# Editing a minibinder against an Acidianus histidine kinase

The target is a histidine kinase from Acidianus, possibly a single domain of it.

Target sequence: MSLKQFISKTPITCEPSNSIKEAASIMRKNNVSSLVLFNGKYPVGIVTERDITRAVADGIDLNKPVESIASKNVISIDSSKNVLDAAVLMKTHGIRHLLVLDGEKLIGVLSQRDISDALSVMMMEELTY

Starting binder sequence: NEEELKELEKELDGLMEIYKDMKKILKKIYKKFYDGEDEGSEENQNVWKLLVSVFIPYQALTKVIRKLMKRIKKLRKKIKKEKKNQ

Backbone model:
Amino acid sequence: MSLKQFISKTPITCEPSNSIKEAASIMRKNNVSSLVLFNGKYPVGIVTERDITRAVADGIDLNKPVESIASKNVISIDSSKNVLDAAVLMKTHGIRHLLVLDGEKLIGVLSQRDISDALSVMMMEELTY
Amino acid sequence: NEEELKELEKELDGLMEIYKDMKKILKKIYKKFYDGEDEGSEENQNVWKLLVSVFIPYQALTKVIRKLMKRIKKLRKKIKKEKKNQ
Repeated sequence: MSLKQFISKTPITCEPSNSIKEAASIMRKNNVSSLVLFNGKYPVGIVTERDITRAVADGIDLNKPVESIASKNVISIDSSKNVLDAAVLMKTHGIRHLLVLDGEKLIGVLSQRDISDALSVMMMEELTY
Repeated sequence: NEEELKELEKELDGLMEIYKDMKKILKKIYKKFYDGEDEGSEENQNVWKLLVSVFIPYQALTKVIRKLMKRIKKLRKKIKKEKKNQ
């Protein structure tokens, strides 16, 4: 089962220079839990609701650029790969989000929860004869 | 022949028991992963890594079982056809 089948939305992006507050507003407006930081040419980071929650708890000035709290360890996988390939890649790199590309085009972002849900569906299949 | 079919069915039964045991293990790991309050914690990440590590051999086993099921299906068809022609 290829990753392309699990991509339903164009990923939501923001500029690395957007404030943390602006990033939170974009997430709320688009009903997404993560944003890809895009410098106009390629992705440079991922920021999540968890990152924003942590920033609030730590008393970080929300007017600071969102890149200051974003993960810069951006790993991608081609959309032709399967769900378990994505899971293994996340495991080996110690990351919780993975960019999905179709060729050079960013077509989605998958979380550990997205991958675990997809694997769970595969596991629910009953083998009978 | 019918003796070969019986041997393959016995092998399948054994593999199905292992499959069922692995599913039970995976379900427990899934429960622990989803019950974790902090997905980013070291504990929850270790649970997720375990999930992936067990899923790999689980998927391999399902492929072996499907192959065996196909082989059994073909042999049953062959035996049925031979009996019809007698």

All structures and binding outcomes here are computational predictions, and none has been measured.

## Mutant 1: R66K and R76K

Two arginines in the binder's second helix become lysines. Arg66 forms a salt bridge with the target's Glu125 and touches its Leu127, while Arg76 rests against its Tyr129.

The mutant is predicted to bind about as well as the start, which remains the working design. Lys66 keeps both partners, so either positive side chain seems to serve. Lys76 has no stable contact, suggesting that Arg76 contributes little.

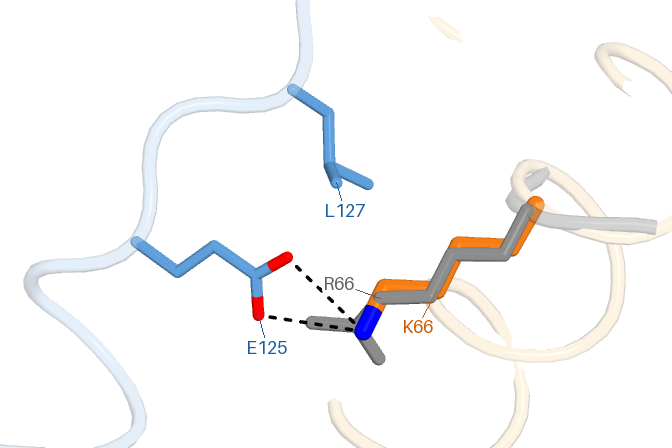
R66K beside target Glu125 and Leu127, with the old side chain gray, the new one orange and target residues blue. Dashes in these pictures mark polar contacts in a single prediction; the discussion ignores those that don't recur across predictions.

## Mutant 2: Y30K and I56L

In the binder's first helix, Tyr30 lies against target Ser116, Leu119, Ser120 and Met123, hydrogen bonding to both serines' backbones. In its second, Ile56 touches target Leu84 and Val88.

Predicted binding is essentially unchanged, and neither edit is kept. Lys30 reaches only Ser120, while Leu56 preserves isoleucine's contacts. New contacts from binder Phe33 and Tyr34 may offset the missing ring.

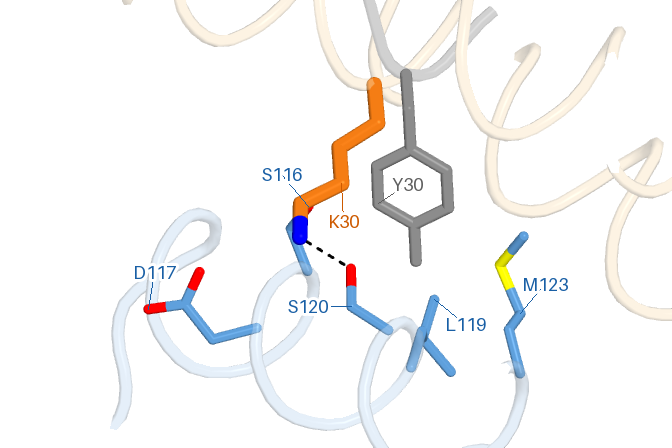
Y30K with target Ser116, Asp117, Leu119, Ser120 and Met123.

## Mutant 3: K23Y and E39D

The binder's first-helix Lys23 pairs with target Glu126 and contacts Met123, including a backbone hydrogen bond. Glu39, in the binder's loop, pairs with target Arg113.

These edits are predicted neither to strengthen nor to weaken binding, so the working design stands. Tyr23 lies against Met123 and Glu126, and Asp39 makes a backbone hydrogen bond with target Arg50. Both original salt bridges appear replaceable.

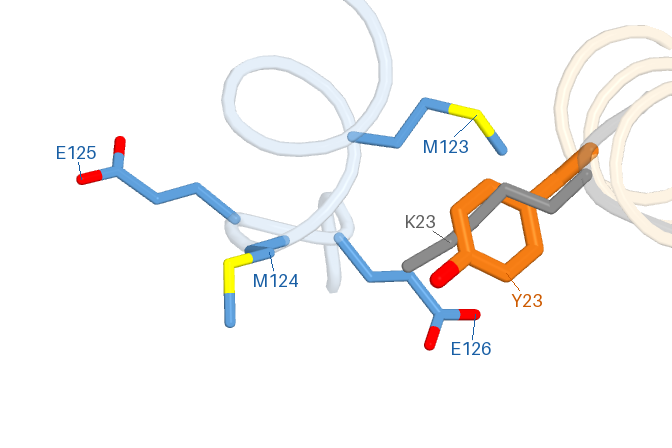
K23Y alongside target Met123 through Glu126.

## Mutant 4: W48I and Y58W

Both edits fall in the binder's second helix. Trp48 sits among target Ala87, Met90, Lys91 and Gln112. Tyr58 touches target Met123 and hydrogen bonds to its backbone.

This mutant is predicted to bind far worse and is dropped. It cannot be placed reliably on the target, so no new contacts explain the result. Isoleucine may be too small to replace a broad aromatic ring, though this pair alone cannot assign blame.

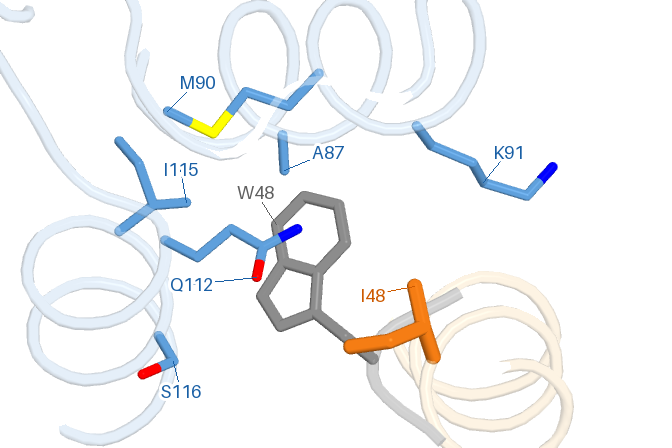
W48I laid onto the earlier design's pose, near target Ala87, Met90, Lys91 and Gln112.

## Mutant 5: G40D and Y58W

The binder's loop residue Gly40 only grazes target Arg50 and Arg96. It becomes aspartate, while Tyr58, against target Met123, again becomes tryptophan.

The pair is predicted to strengthen binding, and this becomes the working design. Asp40 forms salt bridges with target Arg50, Arg54 and Arg96. Trp58 stays on Met123 without the hydrogen bond, and binder Tyr30 loses its bonds to the target's backbone.

A negative charge amid clustered arginines plausibly explains the gain, although neither edit is tested alone. Since Trp58 is tolerated here, W48I becomes the likelier cause of the previous loss.

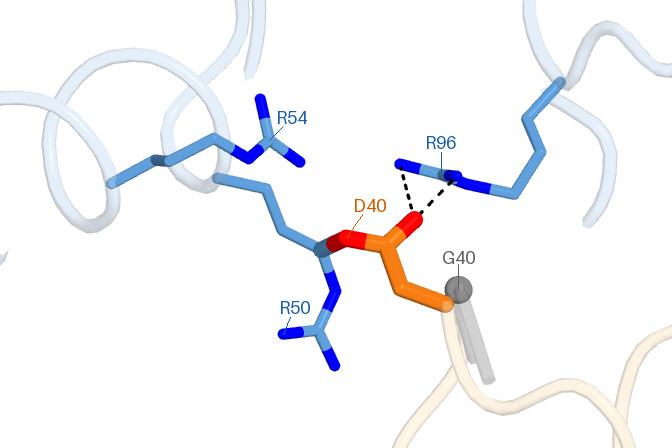
G40D with target Arg50, Arg54 and Arg96.

## Mutant 6: E37D and R66K

Binder Glu37, in the loop, scarcely reaches target Arg50. Binder Arg66 still engages target Glu125 and Leu127.

No appreciable change in binding is predicted, and the edits are set aside. Asp37 remains peripheral and Lys66 again keeps arginine's contacts, probably because both swaps conserve charge.

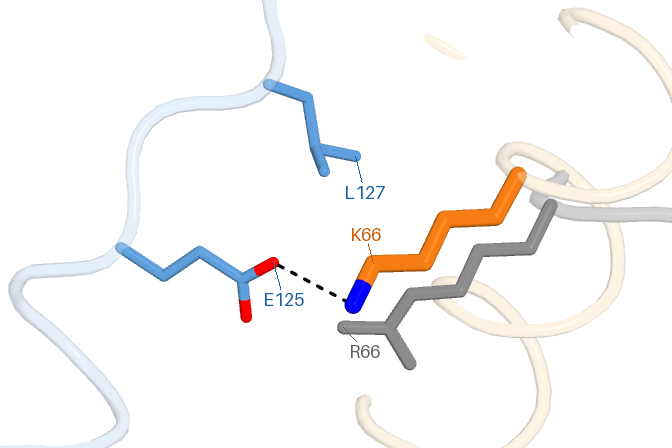
R66K next to target Glu125 and Leu127.

## Mutant 7: L26N and Y34F

Along the binder's first helix, Leu26 rests on target Met123, while Tyr34 now only brushes target Arg113 and Asp117.

Together the edits are predicted to weaken binding, and they are discarded. Asn26 still meets Met123, and Phe34 lies against target Arg113, Ser116 and Asp117. Binder Trp48 trades its packing on target Ile115 and Ser116 for a hydrogen bond to that serine. A polar amide is probably a poorer neighbor for methionine than leucine is, but either edit could be responsible.

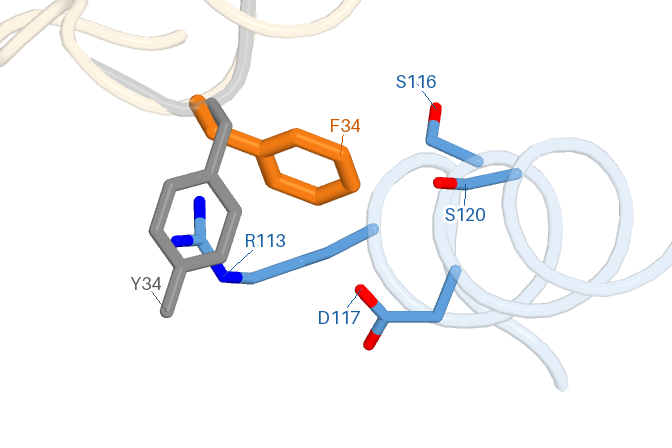
Y34F with target Arg113, Ser116, Asp117 and Ser120.

## Mutant 8: Y30P and Y34F

In the working design, Tyr30 touches target Ser116, Ser120 and Met123 and hydrogen bonds to Asp117. It becomes proline, and the lightly engaged Tyr34 becomes phenylalanine.

The result is predicted to bind much worse and is not kept. Pro30 makes no lasting contact, while Phe34 shifts onto Ser120 and Met123 and forms a backbone hydrogen bond with target Arg113. Proline lacks the backbone hydrogen that a helix relies on. Because lysine is tolerated at position 30 in mutant 2, helix distortion is a likelier cause than losing the ring, though Y34F may contribute.

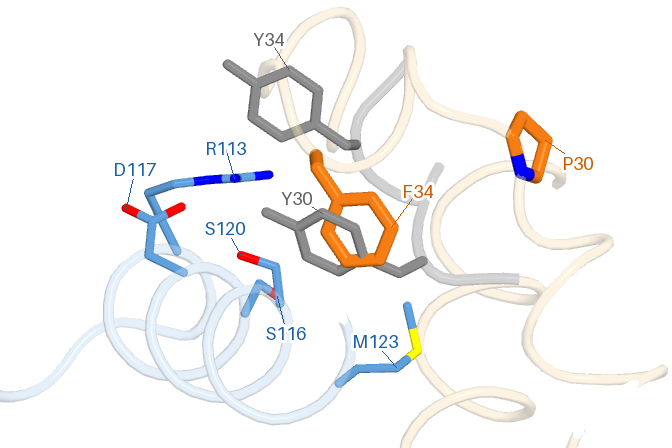
Y30P and Y34F near target Arg113, Ser116, Asp117, Ser120 and Met123.

## Mutant 9: L12Y and Y19F

Early in the binder's first helix, Leu12 touches target Tyr129. Binder Tyr19 rests on target Leu127 and hydrogen bonds to the backbone of Glu125.

Binding is predicted to stay about level, leaving the working design in place. Tyr12 has no steady partner, and Phe19, lacking the hydroxyl, keeps only Leu127. Neither lost interaction with the target's tail seems essential.

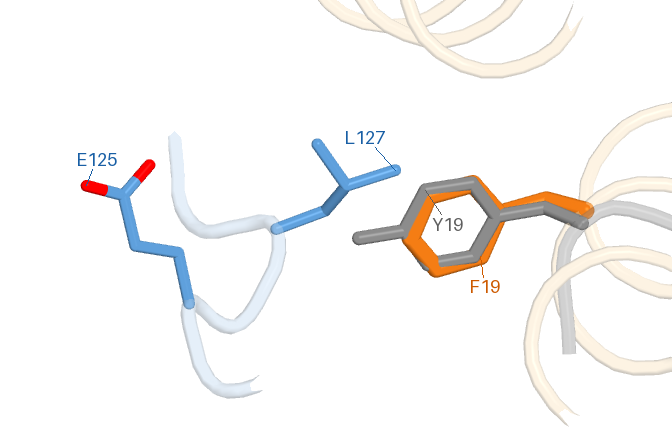
Y19F beside target Glu125 and Leu127.

## Mutant 10: L12F and F33H

Binder Leu12, against target Tyr129, changes along with Phe33, a first-helix residue touching target Gln112 and Ser116.

This mutant is predicted to bind much like the working design and is not adopted. Phe12 retains Tyr129, whereas His33 only skims its two neighbors. Close packing at position 33 appears dispensable in this setting.

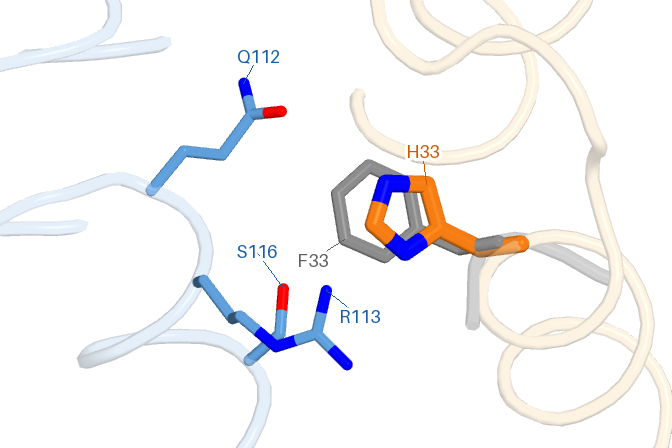
F33H with target Gln112, Arg113 and Ser116.

## Mutant 11: Y34V and W48F

Two binder side chains shrink. Tyr34 makes glancing contact with target Arg113 and Asp117, while Trp48 spans target Ala87, Met90, Lys91, Gln112, Ile115 and Ser116.

The mutant is predicted to bind better and becomes the working design. Val34 sits against Arg113, and Phe48 against Met90, Gln112 and Ile115. Binder Tyr30, Phe33 and Leu51 gain packing on target Asp117, Arg113 and Ser116, respectively, although some contacts elsewhere lapse.

Smaller side chains may let the helices settle more comfortably while preserving a nonpolar ring at position 48. The credit cannot be divided between the edits.

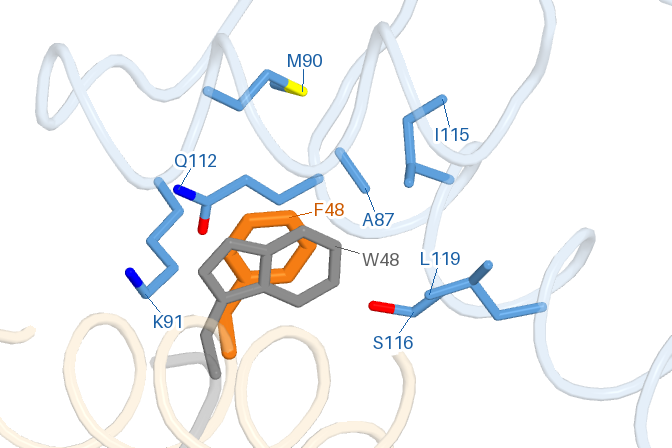
W48F among target residues including Met90, Gln112 and Ile115.

## Mutant 12: D38E and E39D

In the binder's loop, Asp38 forms a salt bridge with target Arg50, and Glu39 with target Arg113. The edits alter length but conserve charge.

Predicted binding hardly moves, and neither is carried forward. Both bridges disappear, but binder Glu37 picks up Arg113. In so acidic a loop, one residue can apparently cover for another.

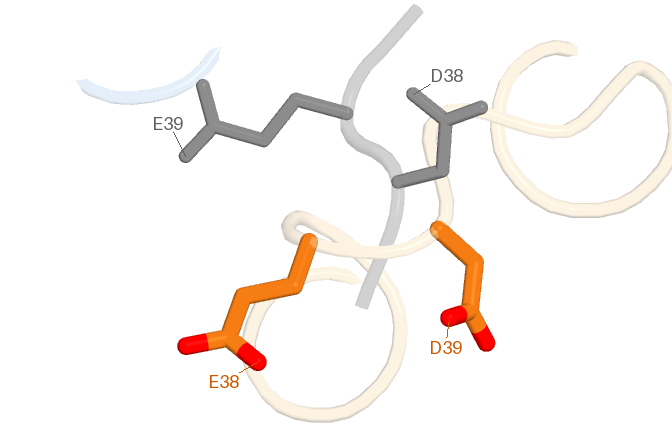
D38E and E39D, with the old binder laid onto the new pose and no target residue close enough to draw.

## Mutant 13: D38L and F48H

Binder Asp38, paired with target Arg50, becomes leucine. Binder Phe48, against target Met90, Gln112 and Ile115, becomes histidine.

The edits are predicted to weaken binding greatly and are rejected. Leu38 finds no stable partner, and binder Asp40 loses its bridges to target Arg50 and Arg96. His48 touches Gln112 and hydrogen bonds to its backbone, but leaves Met90 and Ile115.

Mutant 12 loses the Asp38 bridge harmlessly, so that loss alone is an unlikely explanation. A polar ring on a nonpolar patch, a less negative loop, or both may be at fault.

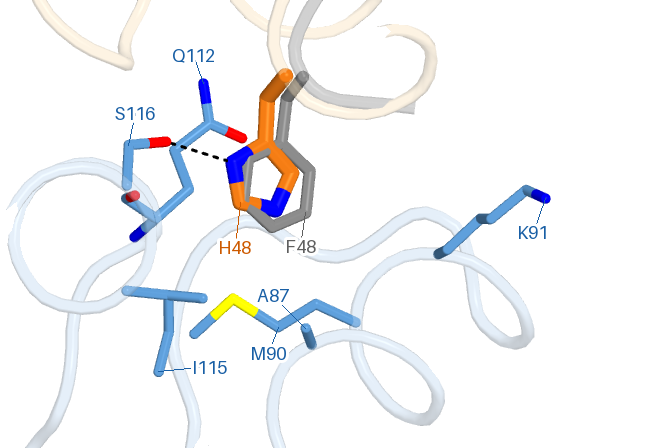
F48H with target residues including Met90, Gln112 and Ile115.

## Mutant 14: Q59D and K84A

In the binder's second helix, Gln59 just reaches target Met122, and Lys84 has no consistent target contact.

The mutant is predicted to bind about equally well, so the working design stays. Asp59 touches the target's Leu84, while the binder's Ala84 remains unengaged. A carboxylate beside leucine probably offers little.

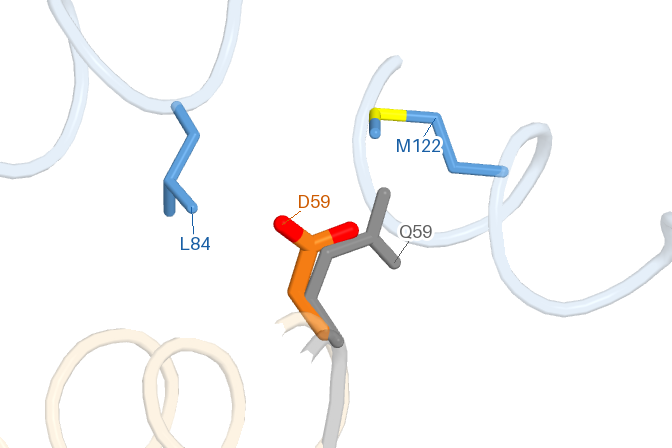
Q59D near target Leu84 and Met122.

## Mutant 15: D40E and Q45H

Binder Asp40 bridges to target Arg50, Arg54 and Arg96. Gln45, in the binder's second helix, touches Arg96 and hydrogen bonds to target Gln112.

Little effect on binding is predicted, and the edits are left out. Glu40 loses the salt bridges but stays against Arg50 and Arg96, with a backbone hydrogen bond to the latter. His45 keeps glutamine's contacts and adds target Gly94. New backbone hydrogen bonds involving binder Glu39 and Ser41 may compensate, or nearby negative charge may matter more than exact pairing.

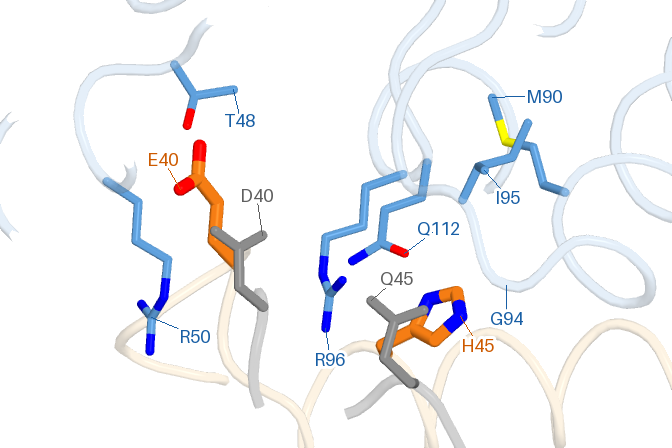
D40E and Q45H with target residues including Arg50, Gly94, Arg96 and Gln112.

## Mutant 16: L12I and E39R

Binder Leu12, on target Tyr129, becomes isoleucine, and binder Glu39, paired with target Arg113, reverses its charge.

This mutant is predicted to bind about the same and is not retained. Ile12 keeps Tyr129, while Arg39 sits near the like-charged Arg113. The contacts do not explain why this carries no evident penalty.

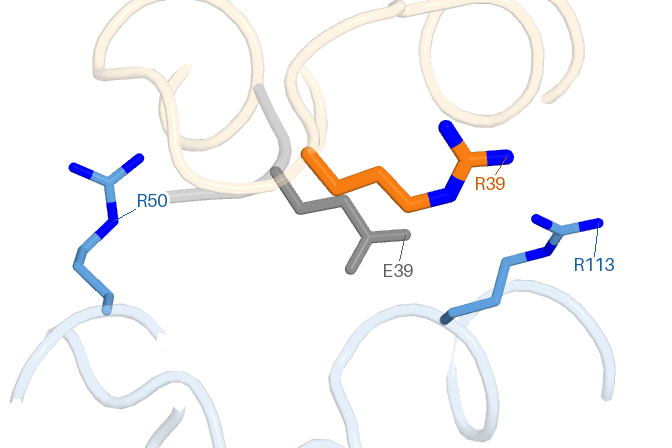
E39R near target Arg50 and Arg113.

## The resulting design

The best design by prediction is mutant 11, which carries Y34V, G40D, W48F and Y58W and is predicted to bind better than the start.

Final sequence: NEEELKELEKELDGLMEIYKDMKKILKKIYKKFVDGEDEDSEENQNVFKLLVSVFIPWQALTKVIRKLMKRIKKLRKKIKKEKKNQ

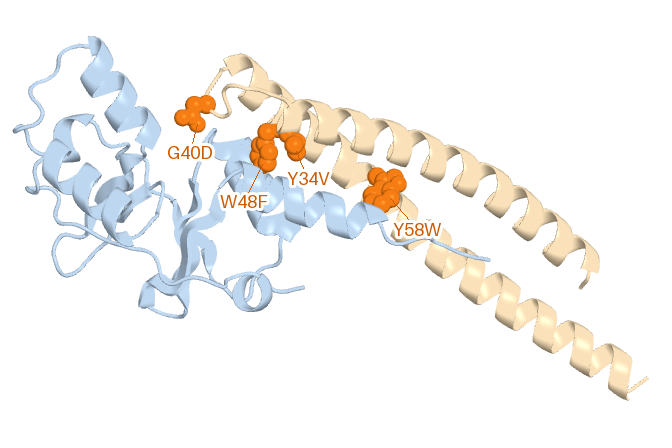
The whole final complex, with the target pale blue, the binder pale orange and side chains that differ from the start as orange spheres.

## What this target wants from a binder

The predictions favor a nonpolar aromatic ring at binder position 48, against target Met90, Gln112 and Ile115, with phenylalanine there and valine at 34 the best combination tried. They also favor an acidic loop, with aspartate or glutamate at 40 facing the target's arginine cluster. Because the edits come in pairs, these assignments are inferences.

The modelled interface also rests on hydrophobic side chains: binder Leu26, Phe55 and Trp58 around target Met123, binder Val52 and Ile56 on target Val88, and binder Met16, Tyr19, Ile65 and Met69 on target Leu127. Several are never edited, so their importance is untested. Binder positions 12, 39 and 66 accept the substitutions tried without predicted gain.

The predictions argue against isoleucine or histidine at 48 and proline at 30. Less clearly, they disfavor asparagine at 26, phenylalanine at 34 and leucine in place of the acid at 38.